# Editing a minibinder against a Rieske domain-containing protein

The target was a Rieske domain-containing protein from Euteleosteomorpha.

Target sequence: MAEEKQPIGGLHFVGRKEELMAAKRSCRTLAGRDVLIISHQGGFYAIDSYCYHAGGDLQSGDIEEIGGKLCIICPNHKFKISLVGGEGLYKASAPREEPRPPHAPQWFSKGVKQRVHVVTETAGGDVYVRLSEEARWRESDFYQGEKGEEERAKAAAAEEEKKKKKKEKKGKM

Starting binder: SPEERAERLRQIAHVIDMIRANFEELRQLREQLRQGEDPVETRHNIESTRRQIRSLRKVLRELIAAL

Co-folded model of the target and the binder:
């Protein structure tokens, strides 16, 4: 009989590898912090569940490679968040140079905005998350606190209202 | 209590940081719009960011008033 390994200090058990892979996205509350665990193409990633911008729920976000980085795209406002570094990415033309030819759009980093966490697997297929202990404040941290929860509720209500409008429009067609 | 006051001050500092971050976001979005990149999405995000700033300012005023 395989025994579940005891947590080692600072590690939070989040599930079995096969279950997390089948779900693709799993939400967990770890020491009071809501974390999204992502299984994608054989990799596991863990990030704060709520988008740094307005607290949108990332669970349903599409995953795409953007600017050479694997990203989750916030479903509310399409903000692009790298899964490895927690960087916000945005699209812009490269800085103008002399002479001034037109420049194709490129992806740039806004810097780290979303807190990311460390995922580890045991040989037996147990998956753990170690919450980031980085002291620097990240915008996604806001949405884990009381006032951030209030702001998240506003974002959820706005998205639900958009879904109702879209459903009514589709049904009238 | 001193602990409740200290927590309130930390909340205030974090809300100020969020407001600052949203103003920087707004600056970047306006540059994207000037360049013509994804104008419908960009205008949506500008509106959302402005709405967020207004909401955060209200939160800040409430936190200060409760101090």
């Amino acid at each position: 009989m395989a025994e579940e390994k005891q947590p080692i200090g600072g590690l939070h058990f989040v599930g079995r590898k096969e279950e997390l892979m089948a779900a693709k996205r799993s939400c967990r509350t770890l020491a009071g912090r809501d974390v999204l665990i992502i299984s994608h193409q054989g990799g596991f990633y863990a990030i704060d569940s709520y988008c740094y911008h307005a607290g949108g729920d990332l669970q349903s976000g599409d995953i795409e490679e953007i600017g050479g980085k694997l990203c989750i795209i916030c479903p509310n406002h399409k903000f692009k968040i790298s899964l490895v570094g927690g960087e916000g990415l945005y699209k812009a033309s490269a800085p103008r140079e002399e002479p001034r030819p037109p420049h194709a759009p490129q992806w740039f980093s806004k810097g780290v905005k979303q807190r990311v966490h460390v995922v580890t697997e045991t040989a037996g297929g147990d998956v753990y998350v170690r919450l980031s202990e980085e002291a620097r404040w990240r915008e996604s941290d806001f949405y884990q606190g009381e006032k951030g929860e209030e702001e998240r509720a506003k974002a959820a209500a706005a998205e639900e209202e958009k879904k109702k409008k879209k459903k009514e429009k589709k049904g009238k067609m | 209590s001193p602990e409740e006051r200290a927590e309130r001050l930390r909340q205030i500092a974090h809300v100020i940081d969020m407001i600052r971050a949203n103003f920087e976001e707004l600056r970047q979005l306006r540059e994207q719009l000037r360049q013509g990149e994804d104008p419908v999405e960009t205008r949506h995000n500008i509106e959302s960011t402005r709405r967020q700033i207004r909401s955060l300012r209200k939160v800040l005023r409430e936190l200060i008033a409760a101090l």

All structures and outcomes here were computed predictions, not measurements.

## Round 1: E25T, Q32M

With E25T and Q32M, the binder was predicted to bind more tightly than the starting design. On helix 1, T25 stayed against target F79 and replaced a salt bridge to target K110 with a hydrogen bond. M32 gave up glutamine's hydrogen bond to the target K91 backbone. These contacts did not explain the gain, and neither edit was tested alone. The variant became the reference, the best design so far and the basis for subsequent edits.

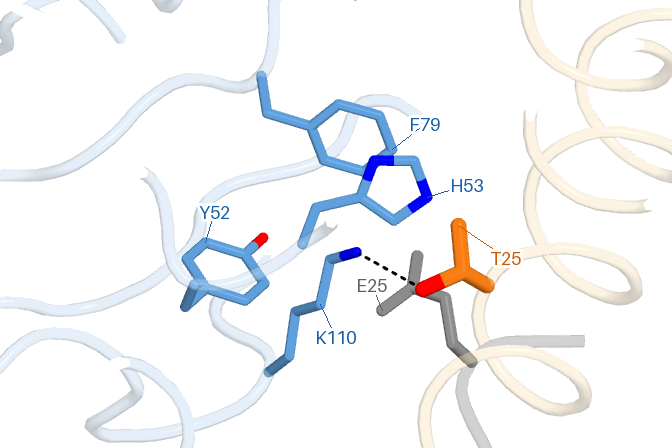
E25T beside target F79 and K110, with the old side chain gray, the new one orange and target residues blue. Only one of the repeated predictions is pictured each time, with dashes for its possible hydrogen bonds; only those that persist from model to model count as bonds in the text.

## Round 2: S48G

Bearing S48G, the binder was predicted to bind far less strongly. On helix 2, S48 had hydrogen-bonded to target H77, E159 and K162, whereas glycine only grazed H77. Losing the hydroxyl probably mattered, and glycine may also have destabilized the helix. The edit was dropped.

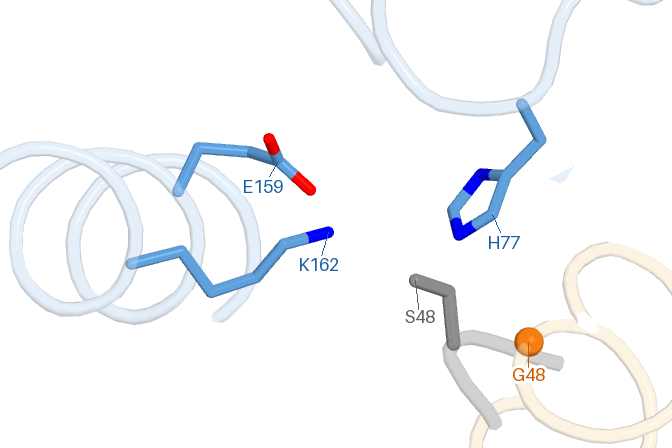
S48G with target H77, E159 and K162.

## Round 3: E41K, H44N

For the E41K/H44N variant, predicted affinity fell sharply. On helix 2, E41 had rested against target K78, and H44 had hydrogen-bonded to target E159. The variant could not be placed reliably on the target and was discarded. A lysine near target K78 and K80 might be repelled, but its effect could not be separated from that of H44N.

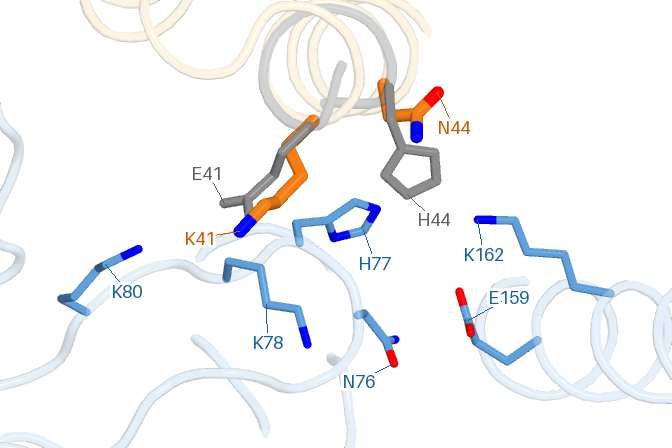
E41K and H44N near target K78, K80 and E159.

## Round 4: V59L

V59L gave a gain in modelled binding over the reference. Toward the end of helix 2, valine had touched target E151, and leucine reached target K147 as well. The longer side chain probably covered more of the nonpolar stems of these charged residues. L59 was carried forward.

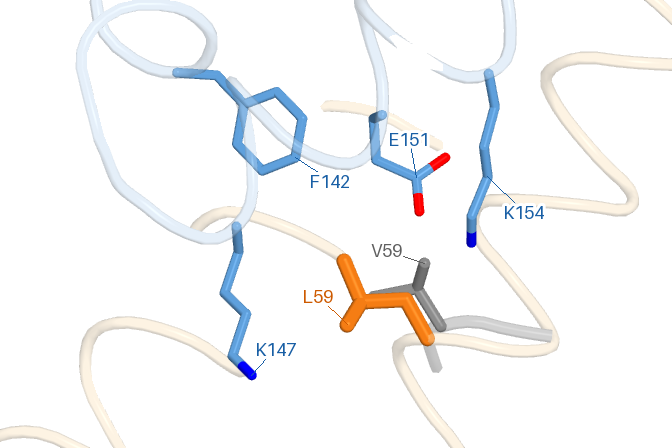
V59L beside target K147 and E151.

## Round 5: H14N, N22T, Q52V, S55E

Together, H14N, N22T, Q52V and S55E were predicted to be unfavorable. N14 retained little of histidine's packing against target W137, and T22 lost a marginal contact with target H53. V52 still touched target A54 but could not hydrogen-bond to target Y143. E55 gained a salt bridge to target K154, but put a negative charge beside target E151, formerly serine's hydrogen-bond partner. Any of these costs could have contributed, and the reference stood.

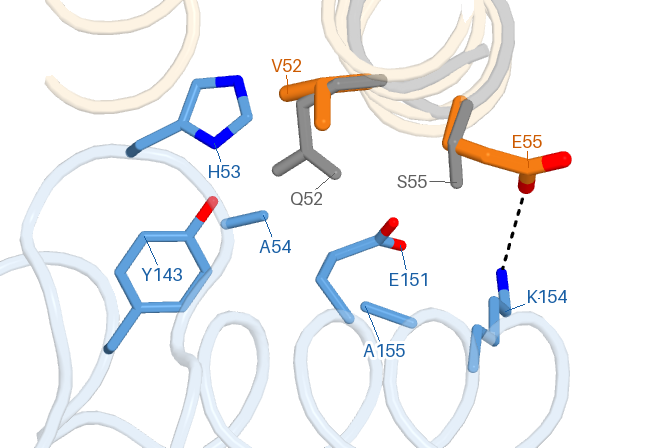
Q52V and S55E among target A54, Y143, E151 and K154.

## Round 6: H44I

With H44I, the binder was expected to bind more loosely. In this reference, H44 lay against target K162, while isoleucine found no lasting partner. Binder T25 also lost its hydrogen bond to target K110, and binder E37 its contact with target P105, so the cost may have come from a wider shift. H44 was retained.

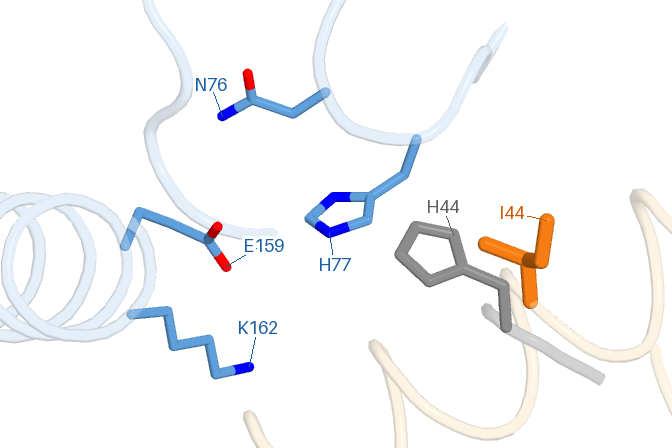
H44I near target H77, E159 and K162.

## Round 7: T25Q, M32W, Q35N, N45L

Carrying T25Q, M32W, Q35N and N45L, the binder was predicted to bind much less strongly. T25 had hydrogen-bonded to target K110, M32 had brushed target K91, and Q35 had touched target S93. N45 had hydrogen-bonded to the target H77 backbone, which a leucine side chain cannot do. No dependable bound structure emerged, leaving the cause unresolved, and all four edits were dropped.

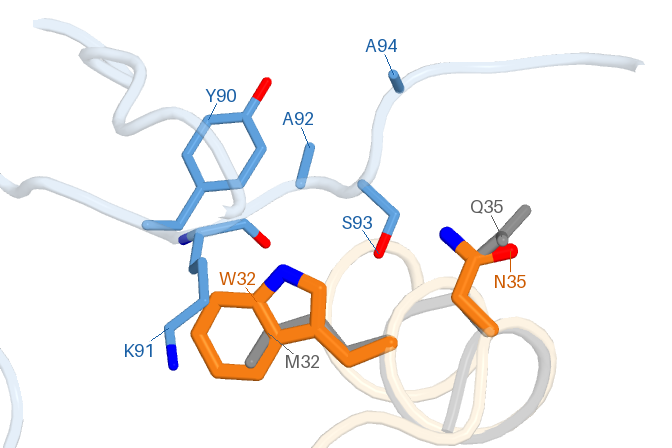
M32W and Q35N, laid onto the earlier design's pose, beside target Y90, K91 and S93.

## Round 8: D17F, M18L, M32Q, E37I

For the variant with D17F, M18L, M32Q and E37I, computed affinity improved. On helix 1, D17 had touched only target W137, whereas F17 spread across W137, R138 and E139. L18 lost W137 but kept target E139, F142 and Y143. Q32 restored the hydrogen bond to the target K91 backbone. In the loop between the helices, I37 added target K91 and A92 to the existing P105 contact. Binder A13 and H14 also gained packing.

Broader nonpolar contact plausibly helped, though no single edit could be credited. All four entered the reference.

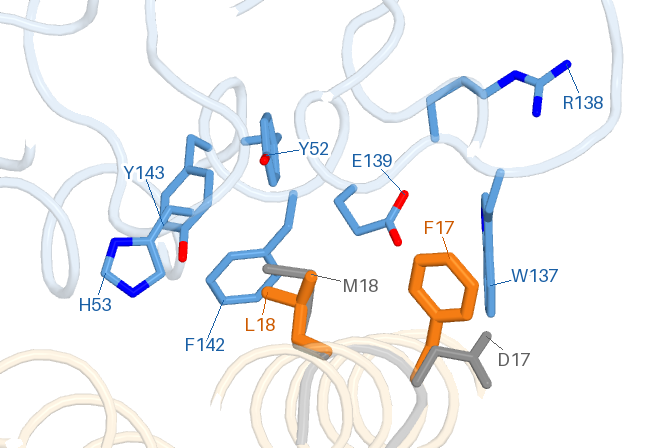
M18L and D17F with target W137, R138, E139, F142 and Y143.

## Round 9: L59K

L59K produced a large loss in modelled binding. L59 had nestled against target F142, K147 and E151, and the lysine variant had no reliable placement. Although E151 offered an opposite charge, the site probably suited a nonpolar side chain, and K147 may have repelled lysine. L59 stayed.

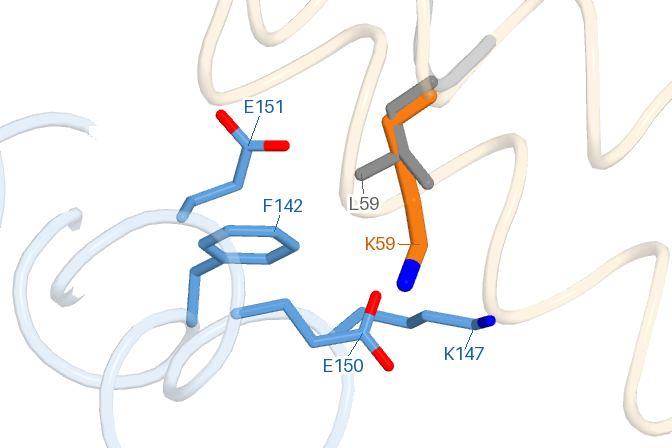
L59K, laid onto the earlier design's pose, near target F142, K147 and E151.

## Round 10: E41W, Q52Y

The prediction for E41W with Q52Y was strongly unfavorable. Binder E41 had formed a salt bridge with target K80, and binder Q52 had touched target A54 and hydrogen-bonded to target Y143. Bulky aromatic rings may have crowded these polar sites, but the variant's position was too uncertain to tell. Neither edit was kept.

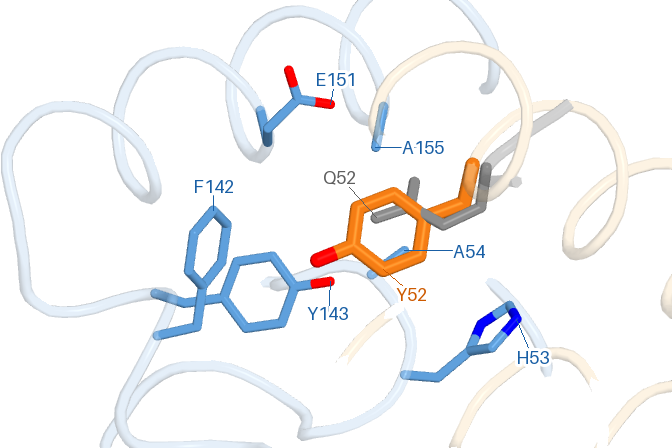
Q52Y, laid onto the earlier design's pose, near target H53, A54 and Y143.

## Round 11: R8V

With R8V, the binder was predicted to bind about as tightly as the reference. Neither side chain at this early helix 1 position made a persistent target contact, which probably explained the indifference. The reference kept R8.

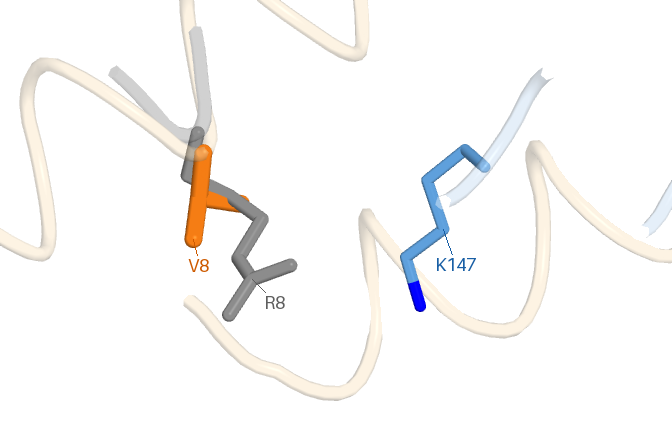
R8V shown with target K147.

## Round 12: H14I, S55Y

Bearing H14I and S55Y, the binder was expected to bind far more weakly. H14 had spanned target W137, D141 and F142, but isoleucine reached only W137. Y55 leaned on target E151 without serine's hydrogen bond. Binder A13, V15 and L18 also lost contacts with target W137, F142 and Y143, respectively, suggesting that helix 1 sat less snugly on this aromatic patch. Both edits were dropped.

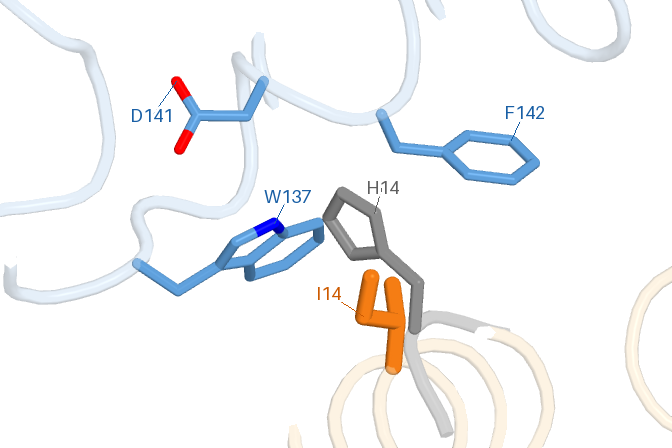
H14I beside target W137, D141 and F142.

## Round 13: L18M

For the L18M variant, predicted affinity rose. Methionine touched the same target residues as leucine: E139, F142 and Y143. Elsewhere, binder Q52 gained a hydrogen bond to the target H53 backbone, although binder E24 came near the like-charged target E139. Flexible, unbranched methionine may have fitted better, which suggested that round 8 had gained despite M18L. M18 was carried forward.

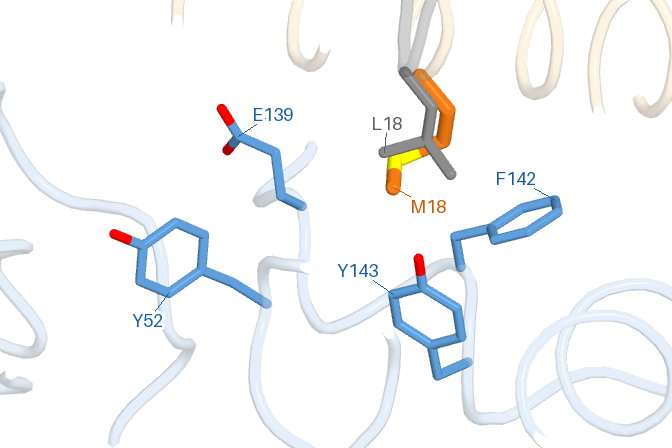
L18M against target E139, F142 and Y143.

## Round 14: H14Q, M18L, Q28I, N45Q

H14Q, M18L, Q28I and N45Q left modelled binding roughly level with the reference. Q14 held target W137 and F142 but lost D141, and L18 kept methionine's partners. Q45 preserved the hydrogen bond to the target H77 backbone. I28 lost a hydrogen bond to target K110 while binder T25 gained one, and binder Q32 and S48 lost theirs to target K91 and H77. Since leucine alone had been poorer at position 18, the other edits may have compensated. None was adopted.

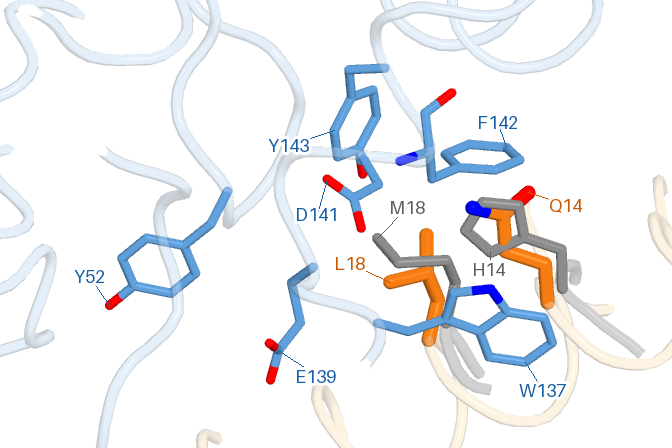
M18L and H14Q with target W137, E139, D141, F142 and Y143.

## Round 15: H44I

On the current reference, H44I was predicted to be neutral. Histidine had touched target H77 and K162 and hydrogen-bonded to target E159, and isoleucine kept none of these contacts. Unlike in round 6, nothing was lost elsewhere, and binder Q11 gained contact with target K147. The value of H44 apparently depended on the surrounding design. The reference was unchanged.

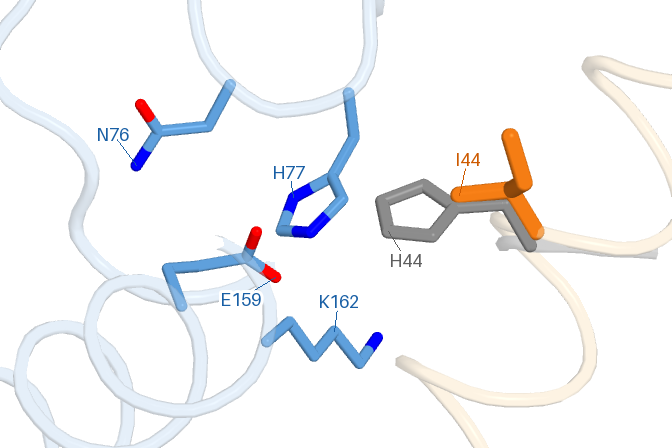
H44I with target N76, H77, E159 and K162.

## Round 16: Q28F, R51E

With Q28F and R51E, the binder was expected to bind much like the reference. F28 stayed against target Y90 and K110 but lost the hydrogen bond to K110. On helix 2, E51 exchanged arginine's contact with target A155 for a salt bridge to target K162. The changes may have cancelled out, and neither was kept.

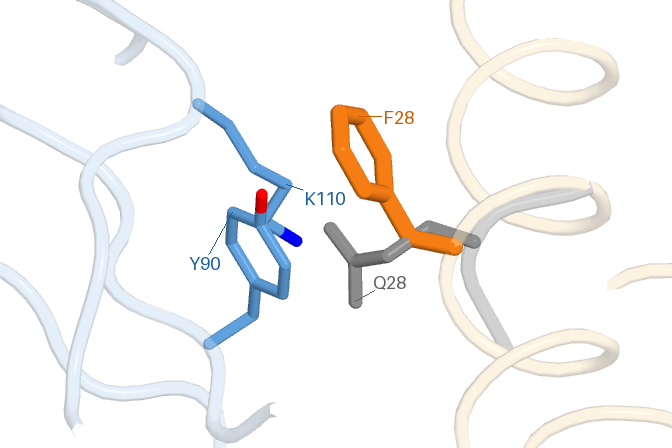
Q28F beside target Y90 and K110.

## Round 17: F17W, S55R

Carrying F17W and S55R, the binder was predicted to bind less strongly. The larger W17 reached no new target residues. R55 lay against target K154 and A155, giving up the hydrogen bond to target E151. Binder A13 also lost contact with target W137, and binder S48 its hydrogen bond to target H77. Either bulkier side chain could have disturbed the fit, and the reference stood.

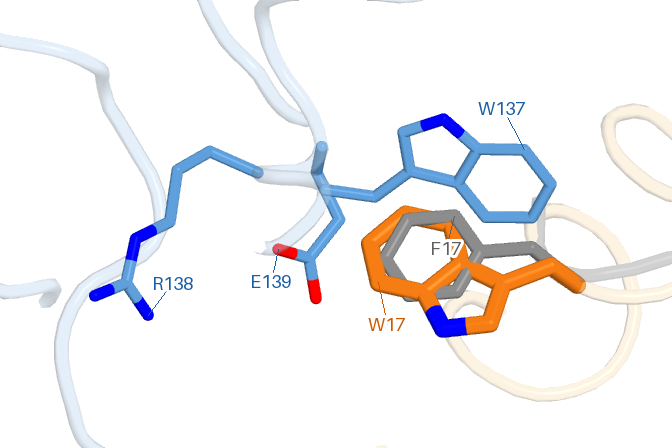
F17W against target W137, R138 and E139.

## Round 18: Q28M, Q35Y, S48Q, Q52E

For the variant with Q28M, Q35Y, S48Q and Q52E, computed affinity declined steeply. Binder Q28 and S48 had hydrogen-bonded to target K110 and H77, and binder Q35 and Q52 to the backbones of target S93 and H53. Disturbing these bonds together may have been too much, but there was no trustworthy complex to inspect. The edits were discarded.

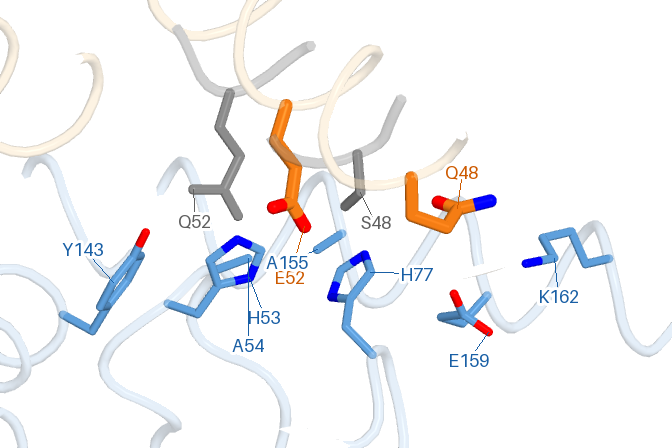
Q52E and S48Q near target H53, A54 and H77.

## Final design

The best design was the reference from round 13, with far better predicted binding than the start. It carried D17F, E25T, E37I and V59L, with M18 and Q32 restored.

Final sequence: SPEERAERLRQIAHVIFMIRANFETLRQLREQLRQGIDPVETRHNIESTRRQIRSLRKLLRELIAAL

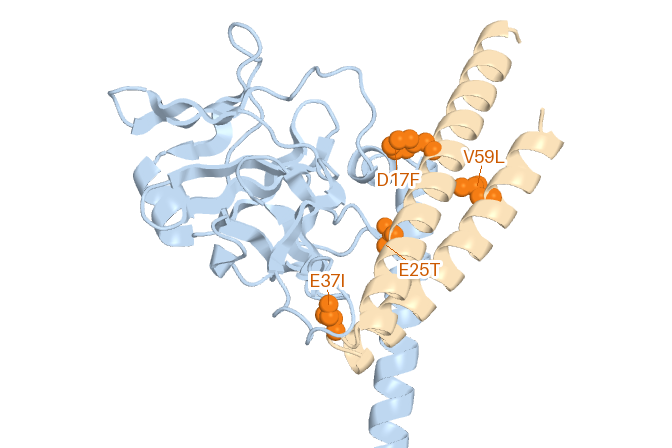
The final complex, with the target pale blue, the binder pale orange and side chains that differ from the start as orange spheres.

## What this target wants from a binder

The predictions favored broad packing against the target's W137 to Y143 stretch, supplied by binder H14, F17 and M18. Single edits supported methionine over leucine at binder position 18, and leucine over valine or lysine at 59. Binder T25 against target F79 and binder I37 against target K91, A92 and P105 were, like F17, favored only within groups of edits.

Elsewhere, the predictions favored retaining polar side chains, most clearly binder S48 beside target H77. Combined edits gave weaker support for binder E41 opposite target K80, Q52 by target H53, a small S55 by target E151, and an amide at 45 reaching the target H77 backbone. Binder position 8 tolerated valine, and 28 and 51 tolerated change in combination.

The predictions argued against glycine at binder position 48 and lysine at 59. Combinations placing bulky or charged residues at 55, or replacing E41 or Q52, also consistently fared worse.